Designing a minibinder against an insect MSS4 homolog

A methionine with another methionine right beside it marks this site on the guanine nucleotide exchange factor MSS4 homolog from Endopterygota. The pair sits in a helix, near a strand and loops bearing charged side chains. Every structure and binding outcome here comes from computation, not from measurement.

Target: MTEEADFSEQITDGKNKSNVRCQFCNCLMLKAQEGTYNQEEVDVPLMTQKQDRTADSLNSEPLKDFWLVKDMMTFENIGFSNTVDGRKFLVCADCERGPVGYHDLSTRHCYLALKRVVHKDT

Starting binder, 89 residues: EEKKKYKVEIQIERDKKTNKAKVKLLVEDEEDGSIVYLLSGDYNLPLEEIGEEGATFTLTVESEEEVRKVIKEFKGKELKKILERLKKQ

This is the structural model for those sequences.
């Protein structure tokens, strides 16, 4: 990567400073201060058009900046895919676009990818 | 043409001192119990409509199209429309 994304302006005391919203429909997904910043490189399928969702499970990219959410009941808006290799992928419940992150079934933790969401209070 | 059924659970947790309530909507695949959608919203619910301890409602929805309608009604703060489905079951 020639330029690393800098998310420091989105982080306050290790948590999301702002509300986290869907890039496409602006739905509130996670309220401010409810996610914990977690940096770990994880392969996540590429985002796709709705009508081509099945092909995207084979194509992934590494992402490393996530909002950790330990309890799925914390979300204001989230959807879950079918299980693939011990994970479910997260989508917007309103517009169904994603993956915006993943849910690890062994720990029951959820992770929203910072690069796939927007950070704004409105 | 098999109809897929979903369980929709509506959980209402109220603030004891105000008319404010946190309402959660969970959509589960009825066949295996897995959660498909989870939404939350803040509502103003007068105590005379829903008691001070809150409530939980459960209904069955028989298609993805109906699930999407329920989600739209929830986001539009139209909880009464969602609950009217219980009267038809």
């Amino acid at each position: 990567m020639t330029e690393e994304a800098d998310f420091s302006e989105q982080i306050t005391d290790g948590k999301n400073k702002s509300n986290v919203r869907c890039q496409f429909c602006n739905c509130l997904m996670l309220k401010a201060q409810e996610g914990t910043y977690n940096q770990e490189e994880v392969d996540v399928p590429l985002m796709t058009q709705k009508q081509d969702r099945t092909a995207d499970s084979l194509n992934s990219e590494p992402l490393k900046d996530f909002w950790l959410v330990k309890d799925m009941m914390t979300f204001e808006n989230i959807g879950f895919s079918n299980t693939v290799d011990g994970r479910k992928f997260l989508v917007c419940a309103d517009c169904e676009r994603g993956p915006v992150g993943y849910h690890d079934l062994s720990t029951r933790h959820c992770y929203l990818a910072l690069k796939r969401v927007v950070h704004k209070d409105t | 043409e098999e109809k897929k059924k979903y369980k929709v659970e509506i959980q209402i947790e109220r603030d004891k001192k105000t008319n404010k309530a946190k309402v959660k909507l969970l959509v589960e695949d009825e066949e295996d119990g897995s959660i498909v959608y989870l939404l939350s919203g803040d509502y103003n619910l007068p105590l005379e409509e829903i008691g001070e301890e809150g409530a939980t409602f459960t209904l069955t929805v028989e298609s993805e199209e109906e699930v999407r309608k329920v989600i739209k009604e929830f986001k539009g703060k139209e909880l009464k429309k969602i609950l009217e489905r219980l009267k038809k079951q």

The binder's third strand pairs with the target's backbone at Glu76, Ile78 and Phe80, while its second strand lies over the target's Met73. Each step makes mutations in the parent, the best binder so far. They arrive together, so no single one can be given the credit or blame.

Step 1. Does the binder attach better after Ile35→Pro, Val36→Leu and Leu39→Lys? Prediction: yes, it attaches better. In the loop before the third strand, Pro35 keeps isoleucine's contacts with target Met72 and Phe80 and adds Lys88. Leu36 preserves the backbone pairing. On the same strand, position 39 trades a nonpolar contact with target Ala93 for a hydrogen bond to Asn77 and a salt bridge to Asp94, partners well suited to lysine. This variant becomes the parent.

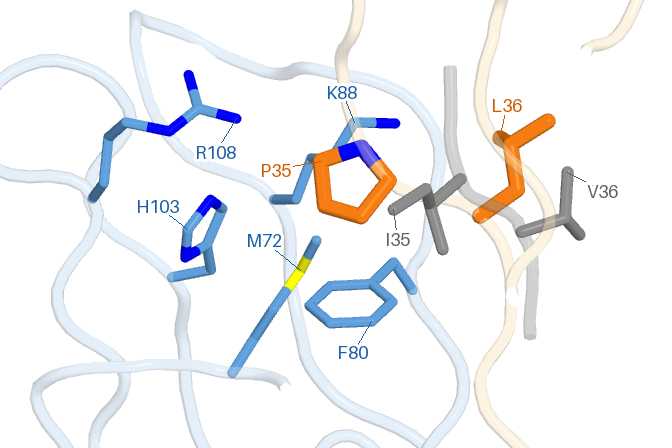
Ile35→Pro and Val36→Leu near target Met72, Phe80 and Lys88, with old side chains gray, new ones orange and target residues blue. Only one of the repeated predictions is pictured each time, with dashes for its possible hydrogen bonds; the text goes by what most predictions agree on, which may be fewer bonds.

Step 2. Do Leu26→Asp, Ser34→Asp and Leu36→Phe strengthen binding? Prediction: no, binding gets weaker. Leu26, on the second strand, covers target Met72 and Met73; aspartate reaches only Met73 and puts a charge against a greasy surface, a plausible cost. Asp34 in the loop and Phe36 keep their predecessors' contacts. The parent stays.

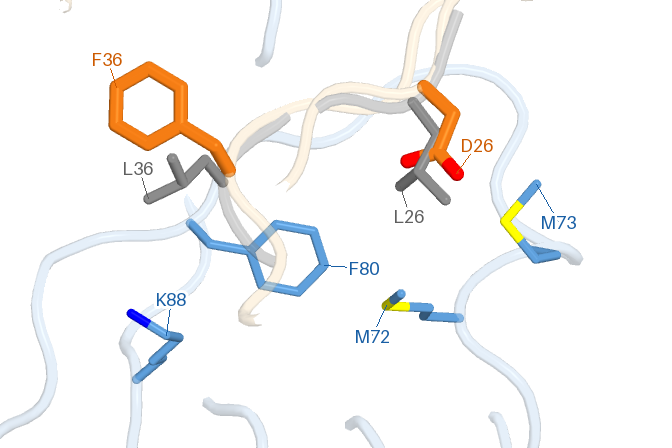
Leu36→Phe and Leu26→Asp with target Met72, Met73 and Phe80.

Step 3. With Gln11→Pro, Lys22→His and Leu38→Val, is the binder stronger or weaker than the parent? Prediction: stronger. On the second strand, His22 replaces a salt bridge to target Glu76 with a hydrogen bond and removes a positive charge near target Lys31, perhaps easing repulsion. Val38, whose branched shape suits the third strand, still meets target Phe75 and Ile78 but exchanges Met73 for Met72. Position 11, on the first strand, remains marginal. This is the new parent.

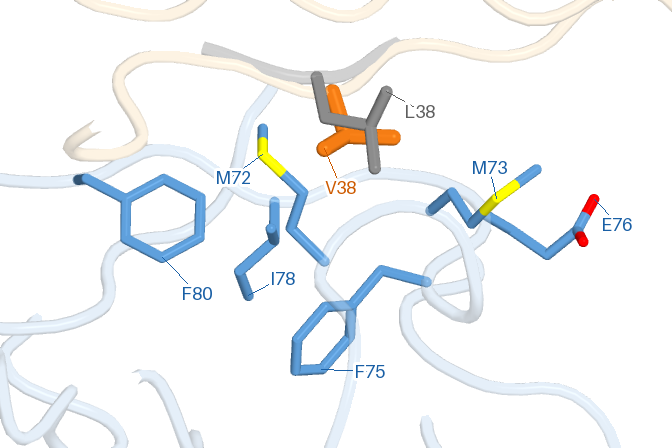
Leu38→Val among target Met72, Met73, Phe75 and Ile78.

Step 4. What is the likely effect of Ser34→Tyr, Val38→Thr and Lys39→Tyr? Prediction: a large loss in binding. Threonine has valine's shape but carries a hydroxyl, and the nonpolar contacts with target Met72, Phe75 and Ile78 disappear. Tyr39 gives up target Asn77 and Asp94 for Ala93. Tyr34 newly reaches target Leu105, apparently too little compensation. The parent is kept.

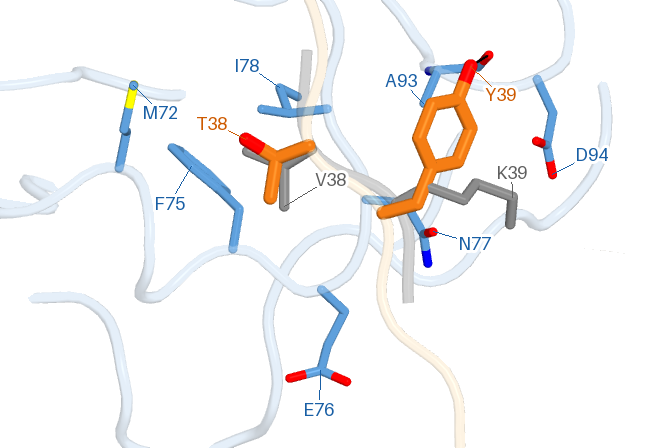
Val38→Thr and Lys39→Tyr with target Phe75, Ile78, Ala93 and Asp94.

Step 5. Does the variant with Leu26→Phe, Val38→Ser and Lys39→Ser bind less well than the parent? Prediction: yes, far less well. Phe26 spans both target methionines, but Ser38 swaps valine's nonpolar contacts for a hydrogen bond to the backbone of target Met72. Ser39 still bonds to target Asn77, yet has no charge to offer Asp94. The mutations are dropped.

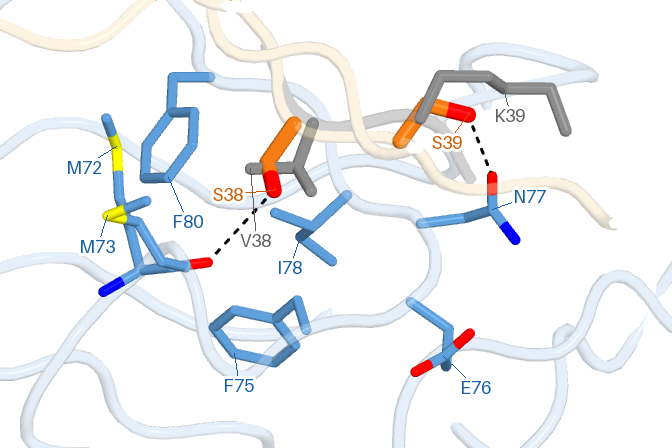
Val38→Ser and Lys39→Ser with target Met72, Asn77 and Ile78.

Step 6. Is attachment better after Lys24→Arg, Val38→Ala and Ser40→Asn? Prediction: no, it is much poorer. From the second strand, Lys24 bonds to the backbone of target Met73, Thr74 and Phe75 and forms a salt bridge with Glu76; arginine here merely rests against Met73. Ala38 loses target Phe75 and Ile78, probably because it is too short. Asn40, on the third strand, finds new backbone partners but loses serine's bonds to target Asn77. The parent stands.

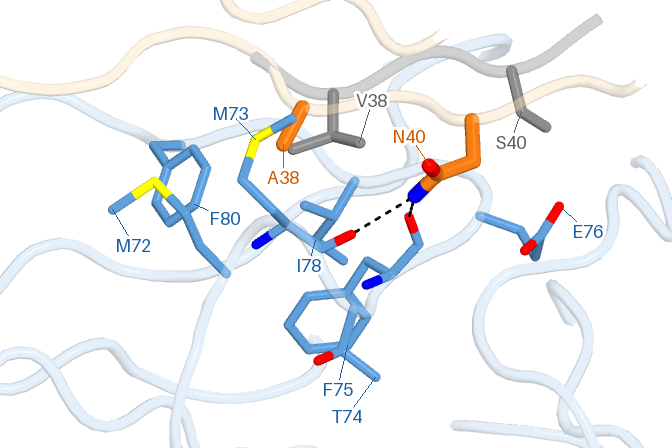
Val38→Ala and Ser40→Asn with target Met73, Phe75, Glu76 and Ile78.

Step 7. Do Pro11→Phe, Gly33→Ala and Pro35→Phe strengthen binding? Prediction: no, binding gets much weaker. In the parent, Pro35 nestles among target Met72, Phe80, Lys88 and His103, while phenylalanine finds no lasting contact. The backbone bonds from binder residues 32 and 33 to target Arg108 also vanish, suggesting a displaced loop. Ala33 does touch target Lys88, and Phe11 meets Met73, but the parent stays.

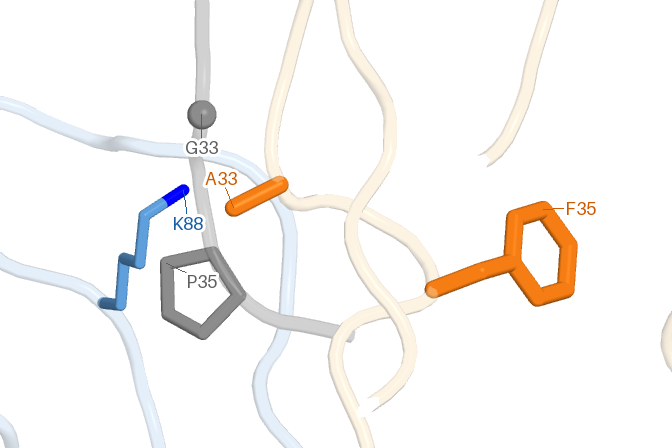
Pro35→Phe and Gly33→Ala near target Lys88, with the old binder laid onto the new pose.

Step 8. Do Pro11→Arg, Asp32→Asn and Tyr37→Phe make a stronger binder or a weaker one? Prediction: a weaker one. Arg11 gains contact with target Met73, but the loop, now carrying Asn32, lets go of target Arg108. Without its hydroxyl, the third-strand ring at 37 leaves target Ala93 and only grazes the target's strand. Either loss could matter, and the parent is retained.

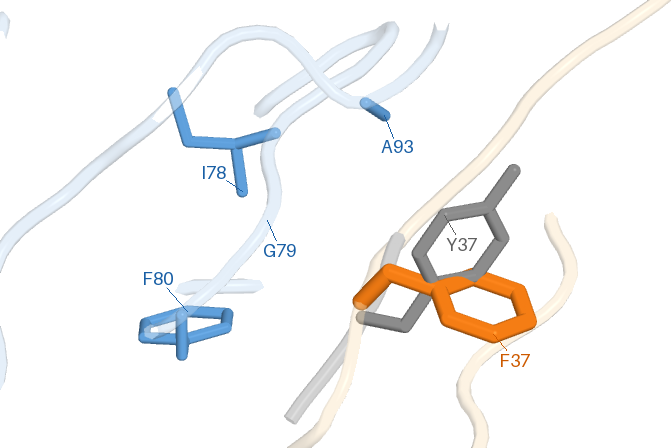
Tyr37→Phe with target Ile78, Gly79, Phe80 and Ala93.

Step 9. What is the likely effect of Gly33→Glu, Pro35→Leu and Lys75→Ser? Prediction: a large drop in binding. Leu35 keeps target Met72 and Phe80 but misses Lys88 and His103, and Glu33 loses the bond to target Arg108. Glycine and proline may favor a loop shape that their replacements do not. The binder's Lys75, on a helix, has little contact to lose. The parent remains.

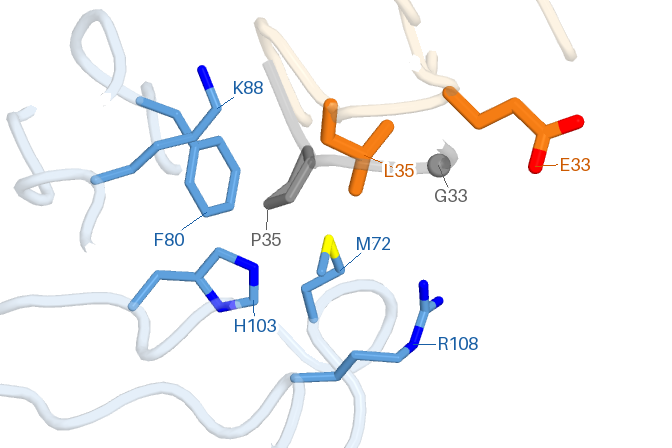
Pro35→Leu and Gly33→Glu with target Met72, Phe80, Lys88, His103 and Arg108.

Step 10. Does the variant with Val27→Glu, Asp32→Phe and Leu36→Glu bind less well? Prediction: yes, far less well. The model cannot place this binder reliably, so its new contacts are unknown. In the parent, Val27 only skims target Met72, while Asp32 and Leu36 bond to the target through their backbones. Putting acids on neighboring strands might unsettle the binder's own sheet. The variant is discarded.

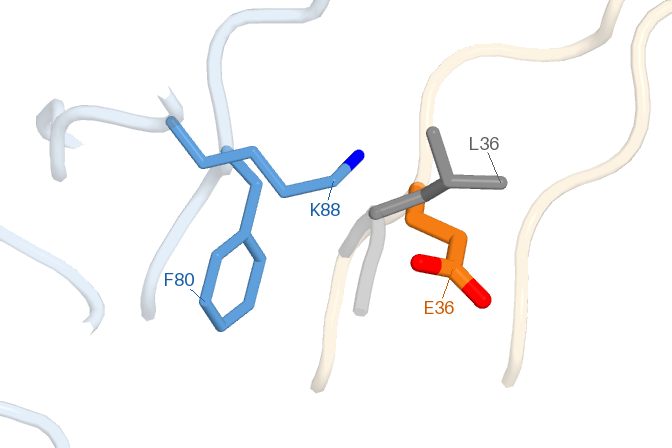
Leu36→Glu with target Phe80 and Lys88.

Step 11. Does the binder attach better after His22→Lys, Pro35→Ala and Ser40→Ile? Prediction: no, much less well. Again no trustworthy arrangement emerges, so only the parent's contacts offer clues. Alanine lacks the ring that lies against target Phe80 and His103, isoleucine lacks serine's hydroxyl for target Glu76 and Asn77, and lysine could bring back the repulsion with target Lys31. The parent holds.

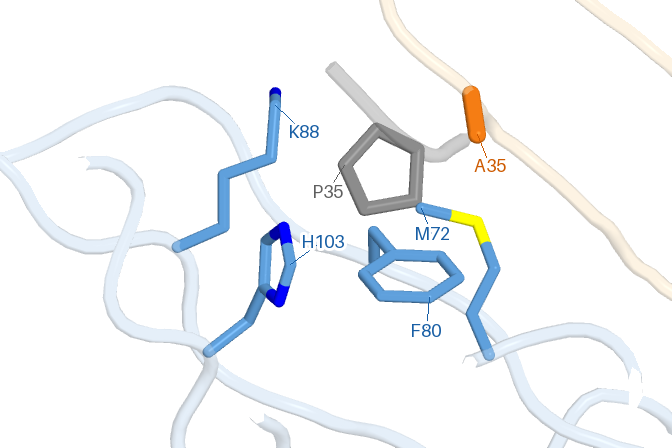
Pro35→Ala with target Met72, Phe80, Lys88 and His103.

Step 12. Do His22→Met, Val38→Ile and Lys75→Gln strengthen binding? Prediction: no, binding gets weaker. Met22 cannot keep histidine's hydrogen bond to target Glu76. The larger Ile38 adds target Met73 and Phe80 but loses Phe75, and binder Gln75 stays peripheral. Wider nonpolar contact does not ensure a better design, and the parent is kept.

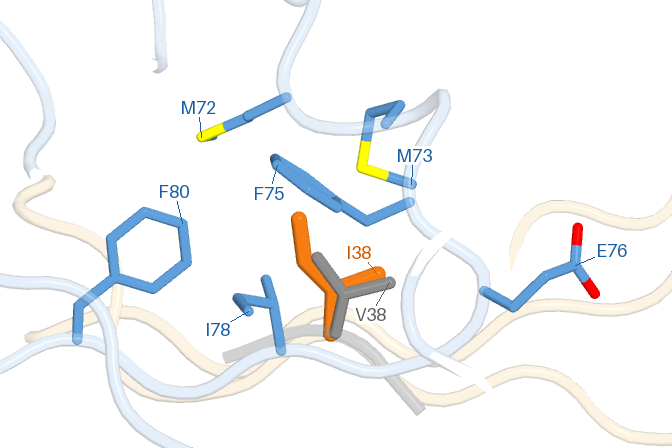
Val38→Ile among target Met72, Met73, Phe75, Ile78 and Phe80.

Step 13. With His22→Asn, Ser34→Lys and Lys39→Ala, is the binder stronger or weaker? Prediction: much weaker. Ala39 loses the bonds to target Asn77 and Asp94, while both Asn22 and the unchanged Lys24 let go of target Glu76. Lys34 adds contact with target Leu105, but the thinning of the polar network probably outweighs it. The parent stays.

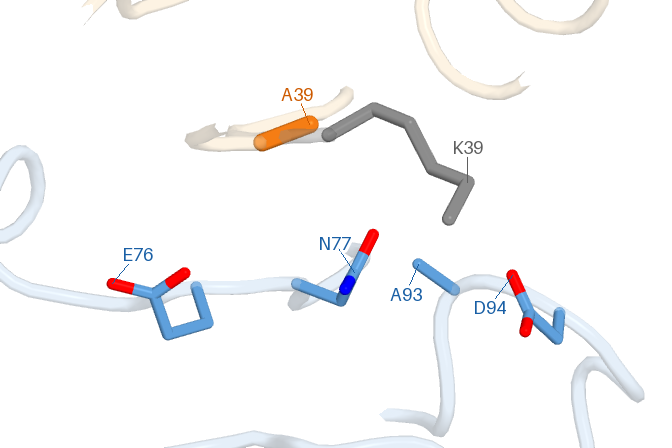
Lys39→Ala with target Glu76, Asn77, Ala93 and Asp94.

Step 14. What is the likely effect of Lys24→Met, Ser34→Tyr and Pro35→Ala? Prediction: a large loss, with the binder's position too uncertain to read contacts from. Methionine lacks the amino group that ties Lys24 to the target's backbone and Glu76. The loop also loses its proline and gains a bulky ring beside it, so trouble in both places is plausible. Nothing is carried forward.

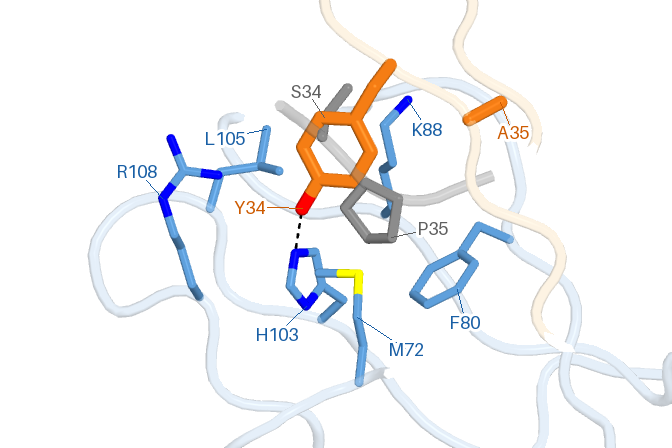
Ser34→Tyr and Pro35→Ala with target Phe80, Lys88, His103 and Leu105.

Step 15. Does the variant with Lys24→Arg, Leu36→Ala and Lys39→Glu bind less well? Prediction: yes, less well. Glu39 sets a negative charge beside target Asp94, presumably turning attraction into repulsion. Arg24 bonds to the backbone of target Met73 and Phe75 this time, but again misses Thr74 and Glu76. Ala36 maintains the strand pairing. The parent is unchanged.

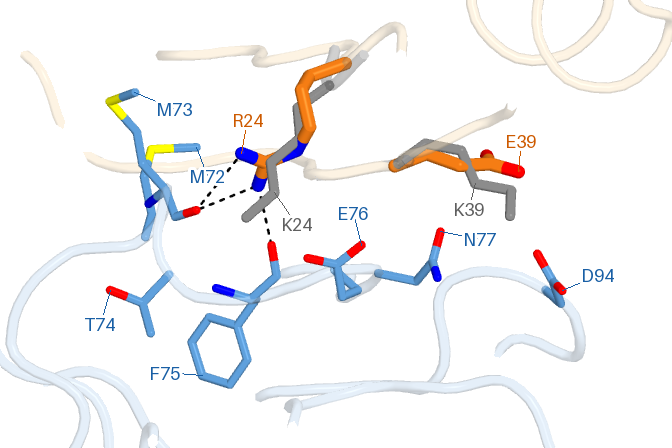
Lys24→Arg and Lys39→Glu with target Met73, Phe75, Glu76 and Asp94.

Step 16. Is attachment better after Glu28→Lys, Leu36→Ile and Ser40→Thr? Prediction: no, it is about as before. Lys28, on the second strand, touches target Met72 just as glutamate does, and Ile36 keeps the backbone bond to target Phe80. Thr40 loses serine's side-chain bonds to the side chains of target Glu76 and Asn77 but retains its other links. The set seems tolerated, though the parent stays.

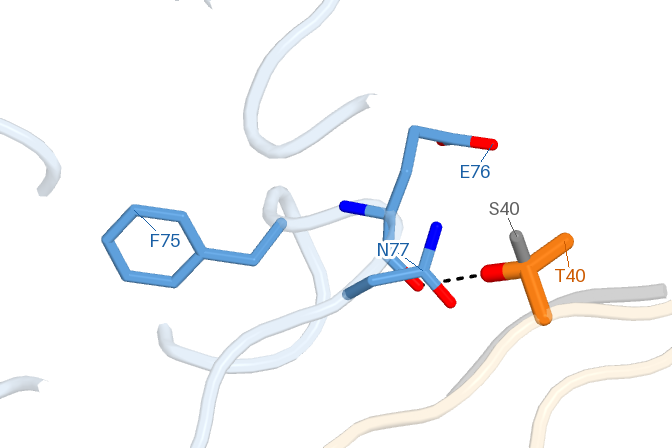
Ser40→Thr with target Phe75, Glu76 and Asn77.

Step 17. Do Val27→Ile, Pro35→Ile and Ile50→Val strengthen binding? Prediction: no, binding gets much weaker. Back to its starting isoleucine, position 35 keeps only target Met72, losing Phe80, Lys88 and His103. Positions 27 and 50 have little or no target contact either way, which makes the proline the likeliest explanation, although effects on the fold remain possible. The parent is retained.

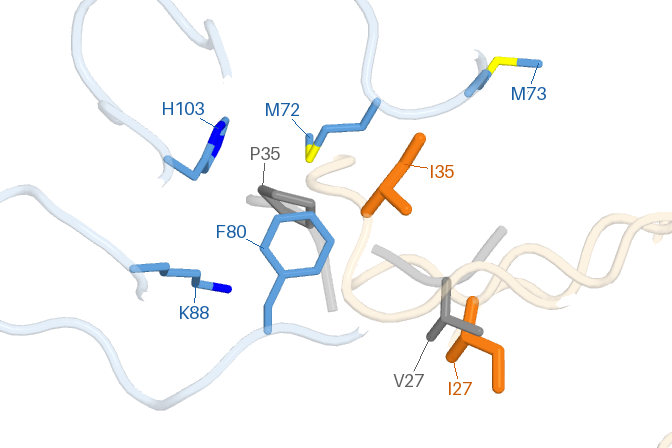
Pro35→Ile and Val27→Ile with target Met72, Phe80, Lys88 and His103.

Step 18. Do Glu28→Gln, Val38→Asn and Lys39→Met make a stronger binder or a weaker one? Prediction: a weaker one. Asn38, like serine earlier, replaces nonpolar contacts with a bond to the backbone of target Met72, a residue Gln28 only brushes. Met39 is long but uncharged, and rests against target Ala93 instead of engaging Asn77 and Asp94. The parent stays.

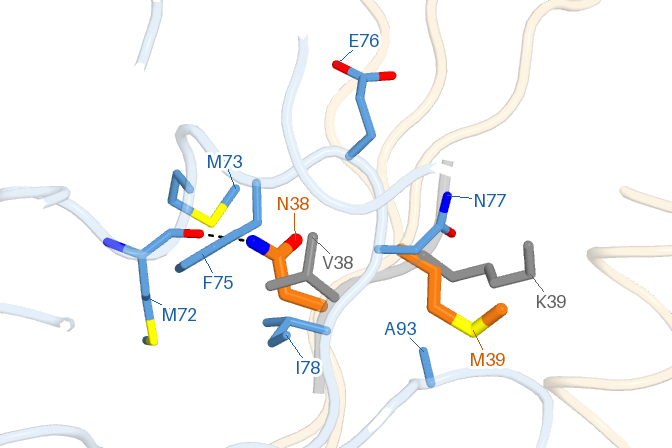
Val38→Asn and Lys39→Met with target Met72, Asn77, Ile78 and Ala93.

The best design overall comes from step 3 and carries Gln11→Pro, Lys22→His, Ile35→Pro, Val36→Leu, Leu38→Val and Leu39→Lys. It is predicted to bind far better than the starting binder, with a confidently modelled interface.

Final binder: EEKKKYKVEIPIERDKKTNKAHVKLLVEDEEDGSPLYVKSGDYNLPLEEIGEEGATFTLTVESEEEVRKVIKEFKGKELKKILERLKKQ

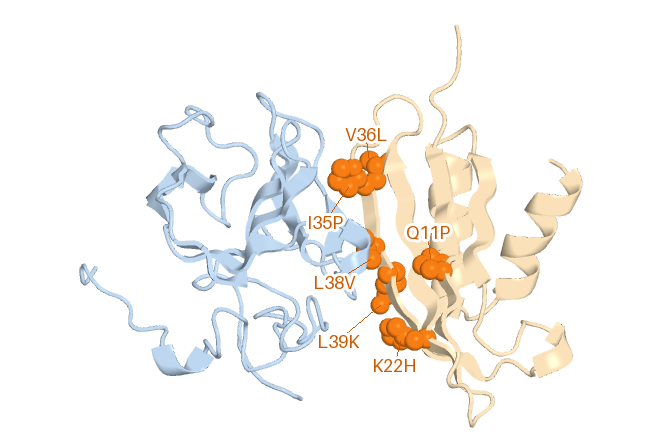
The whole final complex, with the target pale blue, the binder pale orange and side chains that differ from the start as orange spheres.

For this target, the predictions favor a binder strand that pairs through positions 36, 38 and 40 with target Phe80, Ile78 and Glu76. They favor nonpolar side chains over the target's methionines: leucine at 26, and a compact valine at 38 that also reaches Phe75 and Ile78. In the loop, they favor proline at 35 against target Met72, Phe80, Lys88 and His103, with Asp32 and Gly33 presenting backbone to target Arg108.

On the polar side, they favor lysine at 24 for the target's backbone and Glu76, histidine at 22 for Glu76, a small hydroxyl-bearing residue at 40, and lysine at 39 for target Asn77 and Asp94. Positions 28 and 36 appear more forgiving. With the caution that no mutation is tested alone, the predictions argue against replacing Pro35 or Lys24, making position 38 polar or tiny, putting an acid at 26, and removing or reversing the charge at 39.